# A nanobody on the acidic helices of an Fe-S metabolism protein

The nanobody covers a largely helical face of an Fe-S metabolism associated domain-containing protein, where aspartates and glutamates surround a hydrophobic patch of isoleucine, leucine and phenylalanine. Every structure and change in binding described here is predicted, not measured.

Target sequence: MISEALQDIIQELAEIEDRMERFEFIFDLADDVPELPLEAWSDDNRVKGCQSQAHLEVSLENNRVLLRGGADARLVQGLMGLLALGMHDQPLAVARAMTVDHIKEAGVLNSLTPSRSNGVRTMFDMITQRLEAMSDGE

Starting nanobody: EVQLVESGGGLVQAGGSLRLSCAASGSDVRRLLTRWYRQAPGKQRELVASILSTGYTNYVDSVKGRFTISRDNAENTLYLQMNSLKPEDTAVYYCWDLVVRNNYGHYWGQGTQVTVSS

Predicted complex (target, then binder):
């Protein structure tokens, strides 16, 4: 099952009908992902295919996923905050349970432009690939 | 560690008002989502009202227009103003908090009894 925090937030976001109020909450999440400072941005941690400059680091310590993120747009940073609710400091199995469909269920994807939605999918693809590589290398 | 303490419950006649308070202890607390729940004898705990960190609120239909959830960030306190109380509002009311950053987790208060006499 996904994290309880993410479940609770999905339920609340799904009740918001107004797109701008939903975005306001996403913007508010920008500081809730651990920061990947600008000096740590590299081509290796860049999210490929994202319209914004976005960088993600994923690691595993003691079977808990650690996520750090940085982006040049507050909306993207806020989306990383939403990812952190599902993944950061969670057991690997819990983090891997989160999918793009959870973001869709919350109404977030429908609120985004096609290019922003593609950016979210690309972030998930990158994280999923990194987590699979970590579990294979046990 | 975050601790939540409810207060303001009591006995009130139908049509009356009560204001419940939920104080959170702990430094550097980021309250992302806060809720009031209630549990009547022999019933399941049910959501009453919620407030997001941005101030967006939701209410269950049975209390809409009568109850108001609010938060005072300066006092780190959540409130539930309950007006036009009915006997069916009788329950133990619980404060619930989703906290992020330094004290990540779900936190429950111990509850405060509200009794509405007819």
């Amino acid at each position: 099952m996904i994290s309880e925090a993410l479940q609770d937030i999905i339920q609340e976001l799904a009740e918001i009908e107004d797109r701008m109020e939903r975005f306001e909450f996403i913007f508010d999440l920008a500081d809730d992902v651990p920061e990947l400072p600008l000096e740590a941005w590299s081509d290796d941690n860049r999210v490929k295919g994202c319209q914004s400059q976005a960088h993600l680091e994923v690691s595993l310590e003691n079977n808990r996923v650690l996520l750090r993120g940085g982006a040049d747009a507050r909306l993207v940073q806020g989306l990383m905050g939403l990812l952190a609710l599902g993944m950061h400091d969670q057991p690997l199995a819990v983090a891997r349970a989160m999918t793009v469909d959870h973001i869709k269920e919350a109404g977030v994807l429908n609120s985004l432009t096609p290019s922003r939605s593609n950016g979210v999918r690309t972030m998930f693809d990158m994280i999923t690939q990194r987590l699979e590589a970590m579990s294979d290398g046990e | 560690e975050v601790q939540l303490v409810e207060s303001g419950g009591g006995l009130v006649q139908a049509g009356g008002s009560l204001r419940l308070s939920c104080a959170a202890s702990g430094s550097d607390v980021r309250r992302l989502l806060t809720r009031w729940y209630r549990q009547a004898p022999g019933k399941q705990r049910e959501l009453v009202a919620s407030i997001l960190s941005t101030g967006y609120t939701n209410y269950v239909d049975s209390v809409k227009g009568r109850f108001t959830i609010s938060r005072d960030n300066a006092e780190n306190t959540l409130y539930l103003q309950m007006n036009s109380l009915k006997p069916e509002d009788t329950a133990v009311y619980y404060c619930w908090d989703l906290v992020v950053r330094n004290n990540y987790g779900h936190y429950w208060g111990q509850g405060t009894q509200v009794t509405v006499s007819s």

Numbering runs sequentially along each chain, without an antibody scheme. Binder Leu32 rests on target Ile9, Phe25, Leu29 and Leu85, while binder Arg30 and Arg35 pair with nearby carboxylates. All mutations are in the binder, and each mutant is built on and compared with the reference, the best design so far.

## Tyrosine 56 to tryptophan, histidine 106 to tryptophan

Tyr56 lies against target Ile16 and Glu21, and His106 hydrogen-bonds to target Glu4 and Asp8. With tryptophan at both, computed binding is essentially unchanged, and the reference stands. Trp56 covers target Glu15 and Ile16 and hydrogen-bonds to Glu21, while Trp106 only grazes target Glu4. A gain may be cancelling a loss.

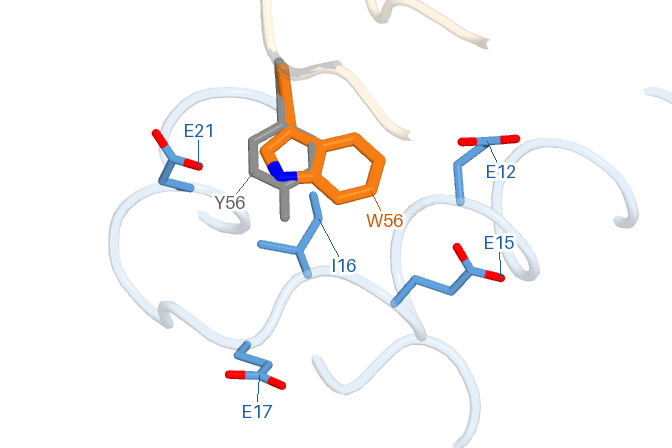
Tyrosine 56 to tryptophan, old side chain gray and new orange, with target Glu12, Glu15, Ile16, Glu17 and Glu21 in blue. These views use one predicted model apiece and draw its polar contacts as dashes; the description keeps to bonds found in a majority of the models.

## Asparagine 102 to glycine, histidine 106 to glutamate

Asn102 has no lasting partner, whereas His106 engages target Glu4 and Asp8. Computed binding goes down sharply, and no reliable pose emerges. Glutamate probably repels those acids, though glycine may also loosen CDR3.

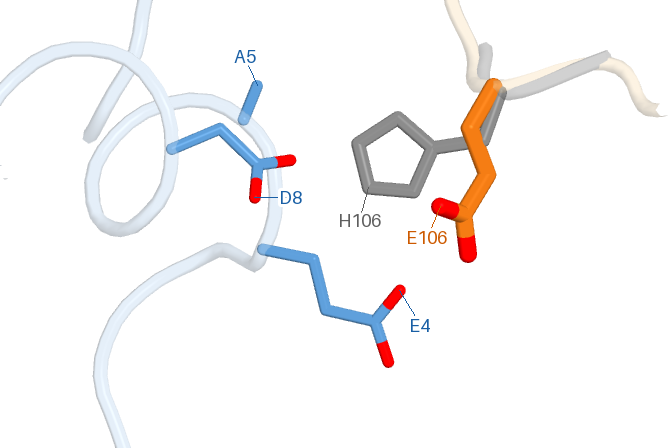
Histidine 106 to glutamate, overlaid on the earlier pose, with target Glu4, Ala5 and Asp8.

## Arginine 31 to valine

Arg31, in CDR1, has no stable hold on the target. With valine there, computed binding goes up substantially, making this the reference. Val31 makes no steady contact either, although binder Arg101 now leans on target Asp31. The contacts hardly explain so large a gain; an effect on loop shape is possible.

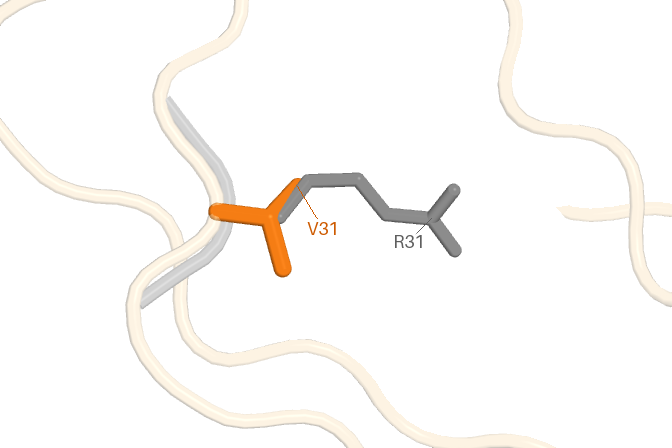
Arginine 31 to valine, with no target residue near enough to draw.

## Serine 50 to glycine, tryptophan 96 to tyrosine

Ser50 in CDR2 hydrogen-bonds to target Glu12, and Trp96 in CDR3 sits against target Asp8. The pair sends computed binding far down and is discarded. Tyr96 hydrogen-bonds to Asp8, but Gly50 lets go of Glu12. Losing either the serine hydroxyl or the larger ring could be responsible.

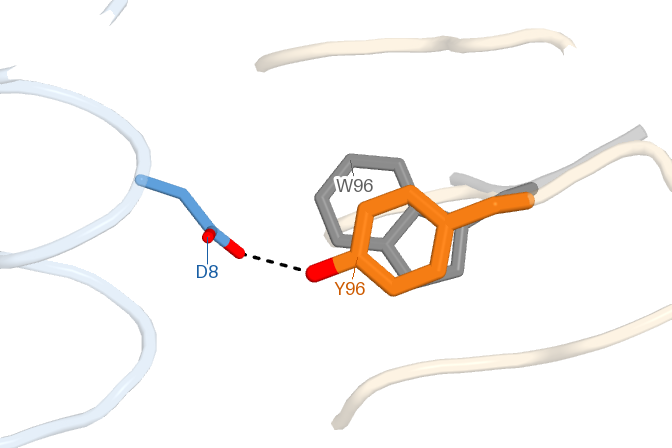
Tryptophan 96 to tyrosine, beside target Asp8.

## Tyrosine 56 to tryptophan, asparagine 103 to serine

Tyr56 touches target Ile16 and Glu21, while Asn103 in CDR3 has no regular partner. Computed binding goes up, and both mutations enter the reference.

Trp56 spreads across target Glu12, Glu15, Ile16 and Glu21, and Ser103 hydrogen-bonds to target Asp89. Meanwhile binder Arg101 leaves target Asp31 and Asp32, and binder Leu32 leaves target Leu85. The broader ring and new bond plausibly outweigh those losses, but neither mutation is tested alone, and Trp56 brings no net gain when paired with Trp106.

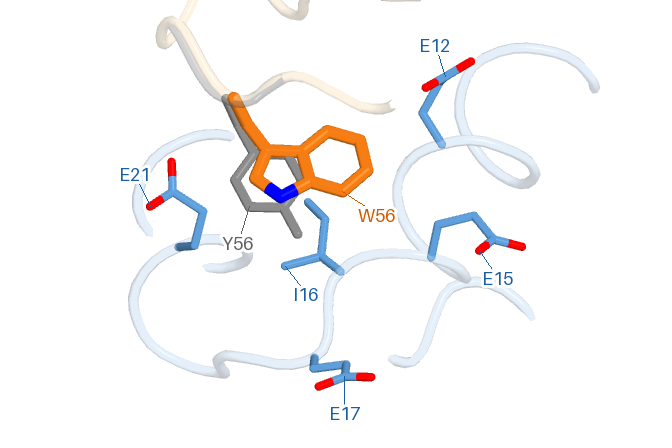
Tyrosine 56 to tryptophan, among target Glu12, Glu15, Ile16, Glu17 and Glu21.

## Leucine 32 to proline, leucine 98 to isoleucine, asparagine 102 to glycine

Leu32 contacts target Leu29, Leu98 covers target Ala5 and Ile9, and Asn102 brushes target His88. Computed binding goes down steeply, so the reference stays. The nanobody docks differently, with Pro32, Ile98 and Gly102 meeting target Glu12, Phe25 and Glu17, respectively. Proline may distort CDR1, but the three effects cannot be separated.

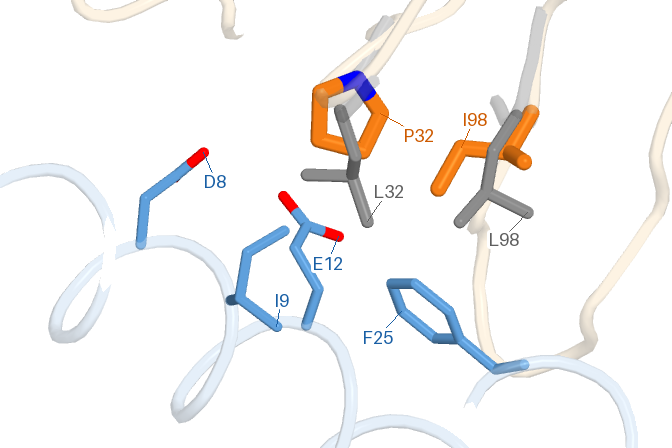
Leucine 32 to proline and leucine 98 to isoleucine, the old binder overlaid on the new pose, with target Asp8, Ile9, Glu12 and Phe25.

## Tyrosine 104 to threonine

The Tyr104 ring in CDR3 lies over target Ala5, Ala84 and Leu85. Threonine takes computed binding down heavily and is not kept. It finds no steady partner, and neighbouring Ser103 loses target Asp89. The ring probably anchors this stretch of loop on a nonpolar surface beyond threonine's reach.

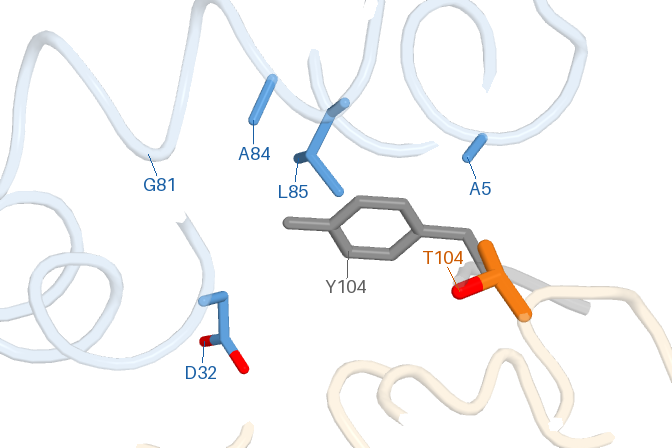
Tyrosine 104 to threonine, with target Ala5, Asp32, Gly81, Ala84 and Leu85.

## Serine 53 to proline, threonine 54 to asparagine, tyrosine 104 to methionine

In CDR2, Ser53 hydrogen-bonds to target Asp28, and Thr54 fits against target Glu24, Phe25 and Asp28. Tyr104 occupies its nonpolar patch. Computed binding goes down greatly, leaving the reference in place. No dependable pose shows why, but proline lacks serine's hydroxyl and methionine lacks tyrosine's ring.

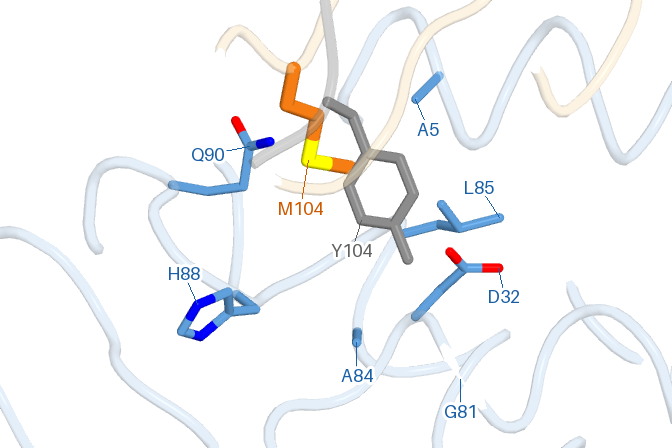
Tyrosine 104 to methionine, near target Ala5, Ala84, Leu85 and His88.

## Leucine 33 to arginine

Leu33 in CDR1 nestles among target Asp8, Ile9 and Glu12. With arginine, computed binding goes far down and the docking becomes uncertain, so leucine stays. Despite the flanking acids, this spot apparently needs a compact hydrophobic group against Ile9.

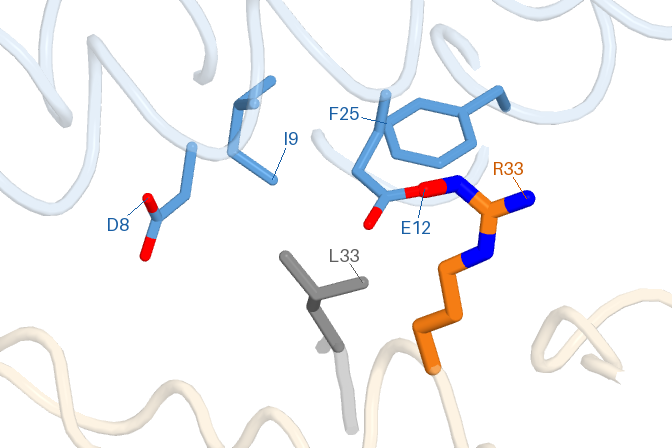
Leucine 33 to arginine, with target Asp8, Ile9, Glu12 and Phe25.

## Tryptophan 56 to phenylalanine, serine 103 to alanine, histidine 106 to tyrosine

Trp56 spans target Glu12, Glu15, Ile16 and Glu21, while Ser103 and His106 hydrogen-bond to target Asp89 and Glu4, respectively. Computed binding goes down, and the reference holds. Phe56 keeps only Glu15 and Ile16, and Ala103 touches Asp89 without bonding. Tyr106 hydrogen-bonds to target Asp8 and the backbone of Glu4 and Ala5, seemingly too little to compensate.

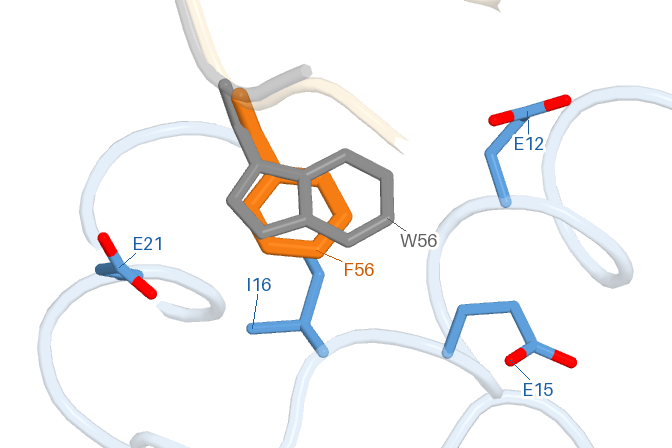
Tryptophan 56 to phenylalanine, with target Glu12, Glu15, Ile16 and Glu21.

## Arginine 35 to glycine

Arg35 forms salt bridges with target Asp8 and Glu12 and a hydrogen bond with target Gln11. Without it, computed binding goes down by a wide margin, so arginine remains. Glycine replaces none of these contacts, and binder Val100 and Ser103 also lose their partners. Bridging acids on successive helical turns looks central to this interface.

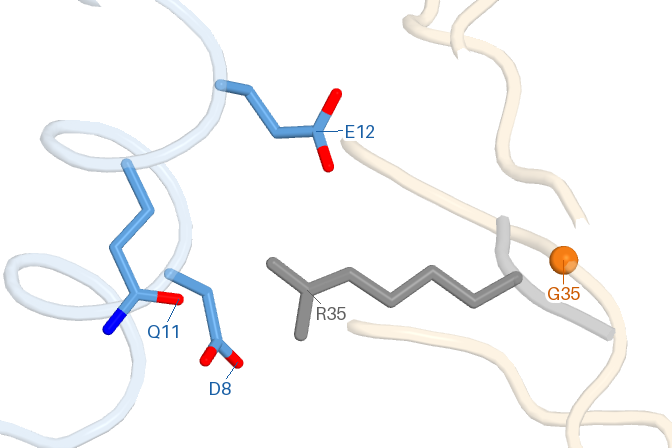
Arginine 35 to glycine, facing target Asp8, Gln11 and Glu12.

## Arginine 30 to leucine, leucine 33 to alanine, histidine 106 to arginine

Arg30 pairs with target Asp28 and Asp32, Leu33 contacts target Asp8, Ile9 and Glu12, and His106 bonds to target Glu4. Computed binding goes down severely, and none of the mutations is retained. The pose is unresolved, so lost salt bridges and a cavity at Ala33 are only plausible explanations.

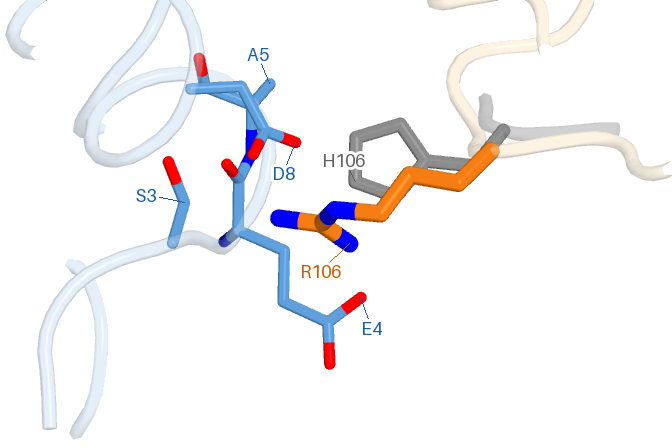
Histidine 106 to arginine, overlaid on the earlier pose, with target Ser3, Glu4, Ala5 and Asp8.

## Threonine 34 to serine, asparagine 58 to arginine, glycine 105 to tyrosine

Thr34 and Gly105 lack persistent contacts, and Asn58 in CDR2 just reaches target Glu15. Computed binding goes up, and this mutant becomes the reference. Arg58 lies along target Glu12 and Glu15, forming a salt bridge with Glu12, while Ser34 and Tyr105 find no steady partners. The added charge pair is the likeliest reason, though no mutant isolates it.

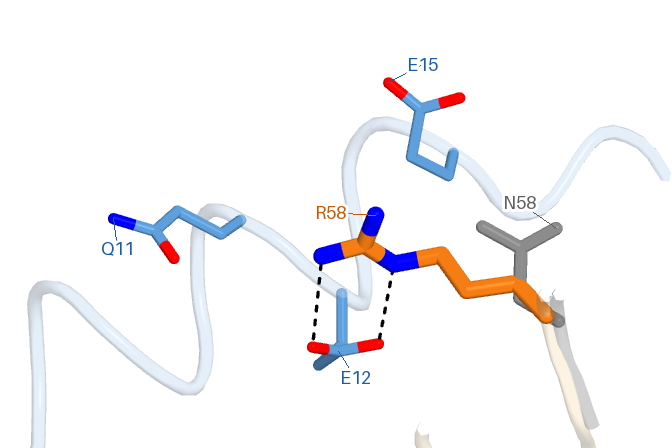
Asparagine 58 to arginine, with target Gln11, Glu12 and Glu15.

## Arginine 30 to threonine, leucine 52 to tyrosine, tyrosine 104 to arginine

Arg30 bridges target Asp28 and Asp32, Leu52 rests on target Glu12 and Phe25, and Tyr104 covers target Ala5, Ala84 and Leu85. Together the mutations drive computed binding far down and are dropped. In an altered pose, Tyr52 meets target Ala5, Asp32 and Leu85, while Thr30 and Arg104 are disengaged. Removing two anchors probably undoes the original fit.

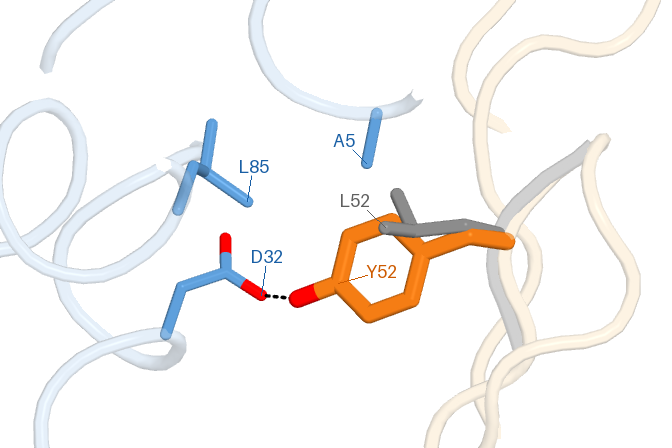
Leucine 52 to tyrosine, the old binder overlaid on the new pose, with target Ala5, Asp32 and Leu85.

## Arginine 30 to proline, arginine 58 to valine, tyrosine 104 to isoleucine

Arg30 holds target Asp28 and Asp32, Arg58 pairs with target Glu12, and Tyr104 lies on its nonpolar patch. Computed binding goes down sharply, and the reference is unchanged. The nanobody shifts, putting Val58 on target Asp32 and Pro34, and Ile104 on target Ile16, Glu21, Glu24 and Phe25. Pro30 holds nothing. These contacts presumably cannot replace the salt bridges and ring.

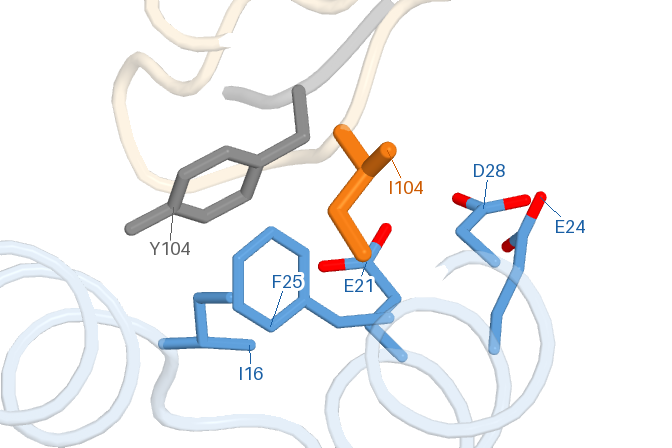
Tyrosine 104 to isoleucine, the old binder overlaid on the new pose, with target Ile16, Glu21, Glu24, Phe25 and Asp28.

## What this target wants from a binder

The best design carries Val31, Ser34, Trp56, Arg58, Ser103 and Tyr105, and its computed binding is far above the starting nanobody's.

Final sequence: EVQLVESGGGLVQAGGSLRLSCAASGSDVRVLLSRWYRQAPGKQRELVASILSTGWTRYVDSVKGRFTISRDNAENTLYLQMNSLKPEDTAVYYCWDLVVRNSYYHYWGQGTQVTVSS

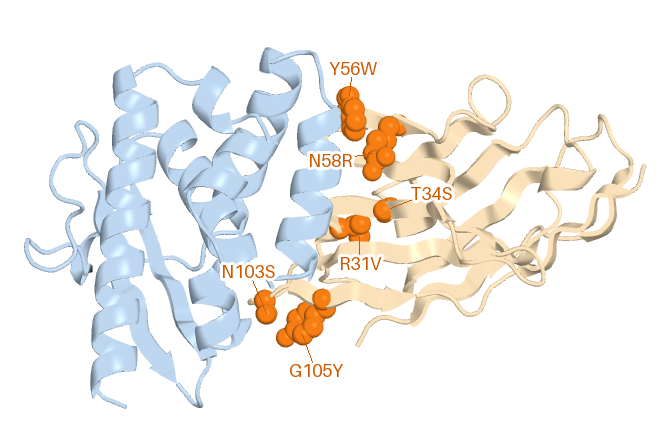
The whole final complex, target pale blue and binder pale orange, with side chains that differ from the start as orange spheres.

The predictions favor three binder residues most clearly, each tested singly: Arg35 across target Asp8 and Glu12, hydrophobic Leu33 against target Ile9, and aromatic Tyr104 over target Ala5, Ala84 and Leu85. They also strongly prefer valine to arginine at binder position 31, for unclear reasons.

Less certainly, combined mutants support binder arginines at 30 and 58 beside target acids, a broad ring at 56, small hydrogen-bonding side chains at 50, 53 and 103, and leucines at 32, 52 and 98 on the hydrophobic patch. They argue against prolines in the contacting parts of CDR1 and CDR2, and against an acid at binder position 106. Acidic as this surface is, the predictions favor positive charge where it reaches a carboxylate without displacing hydrophobic packing.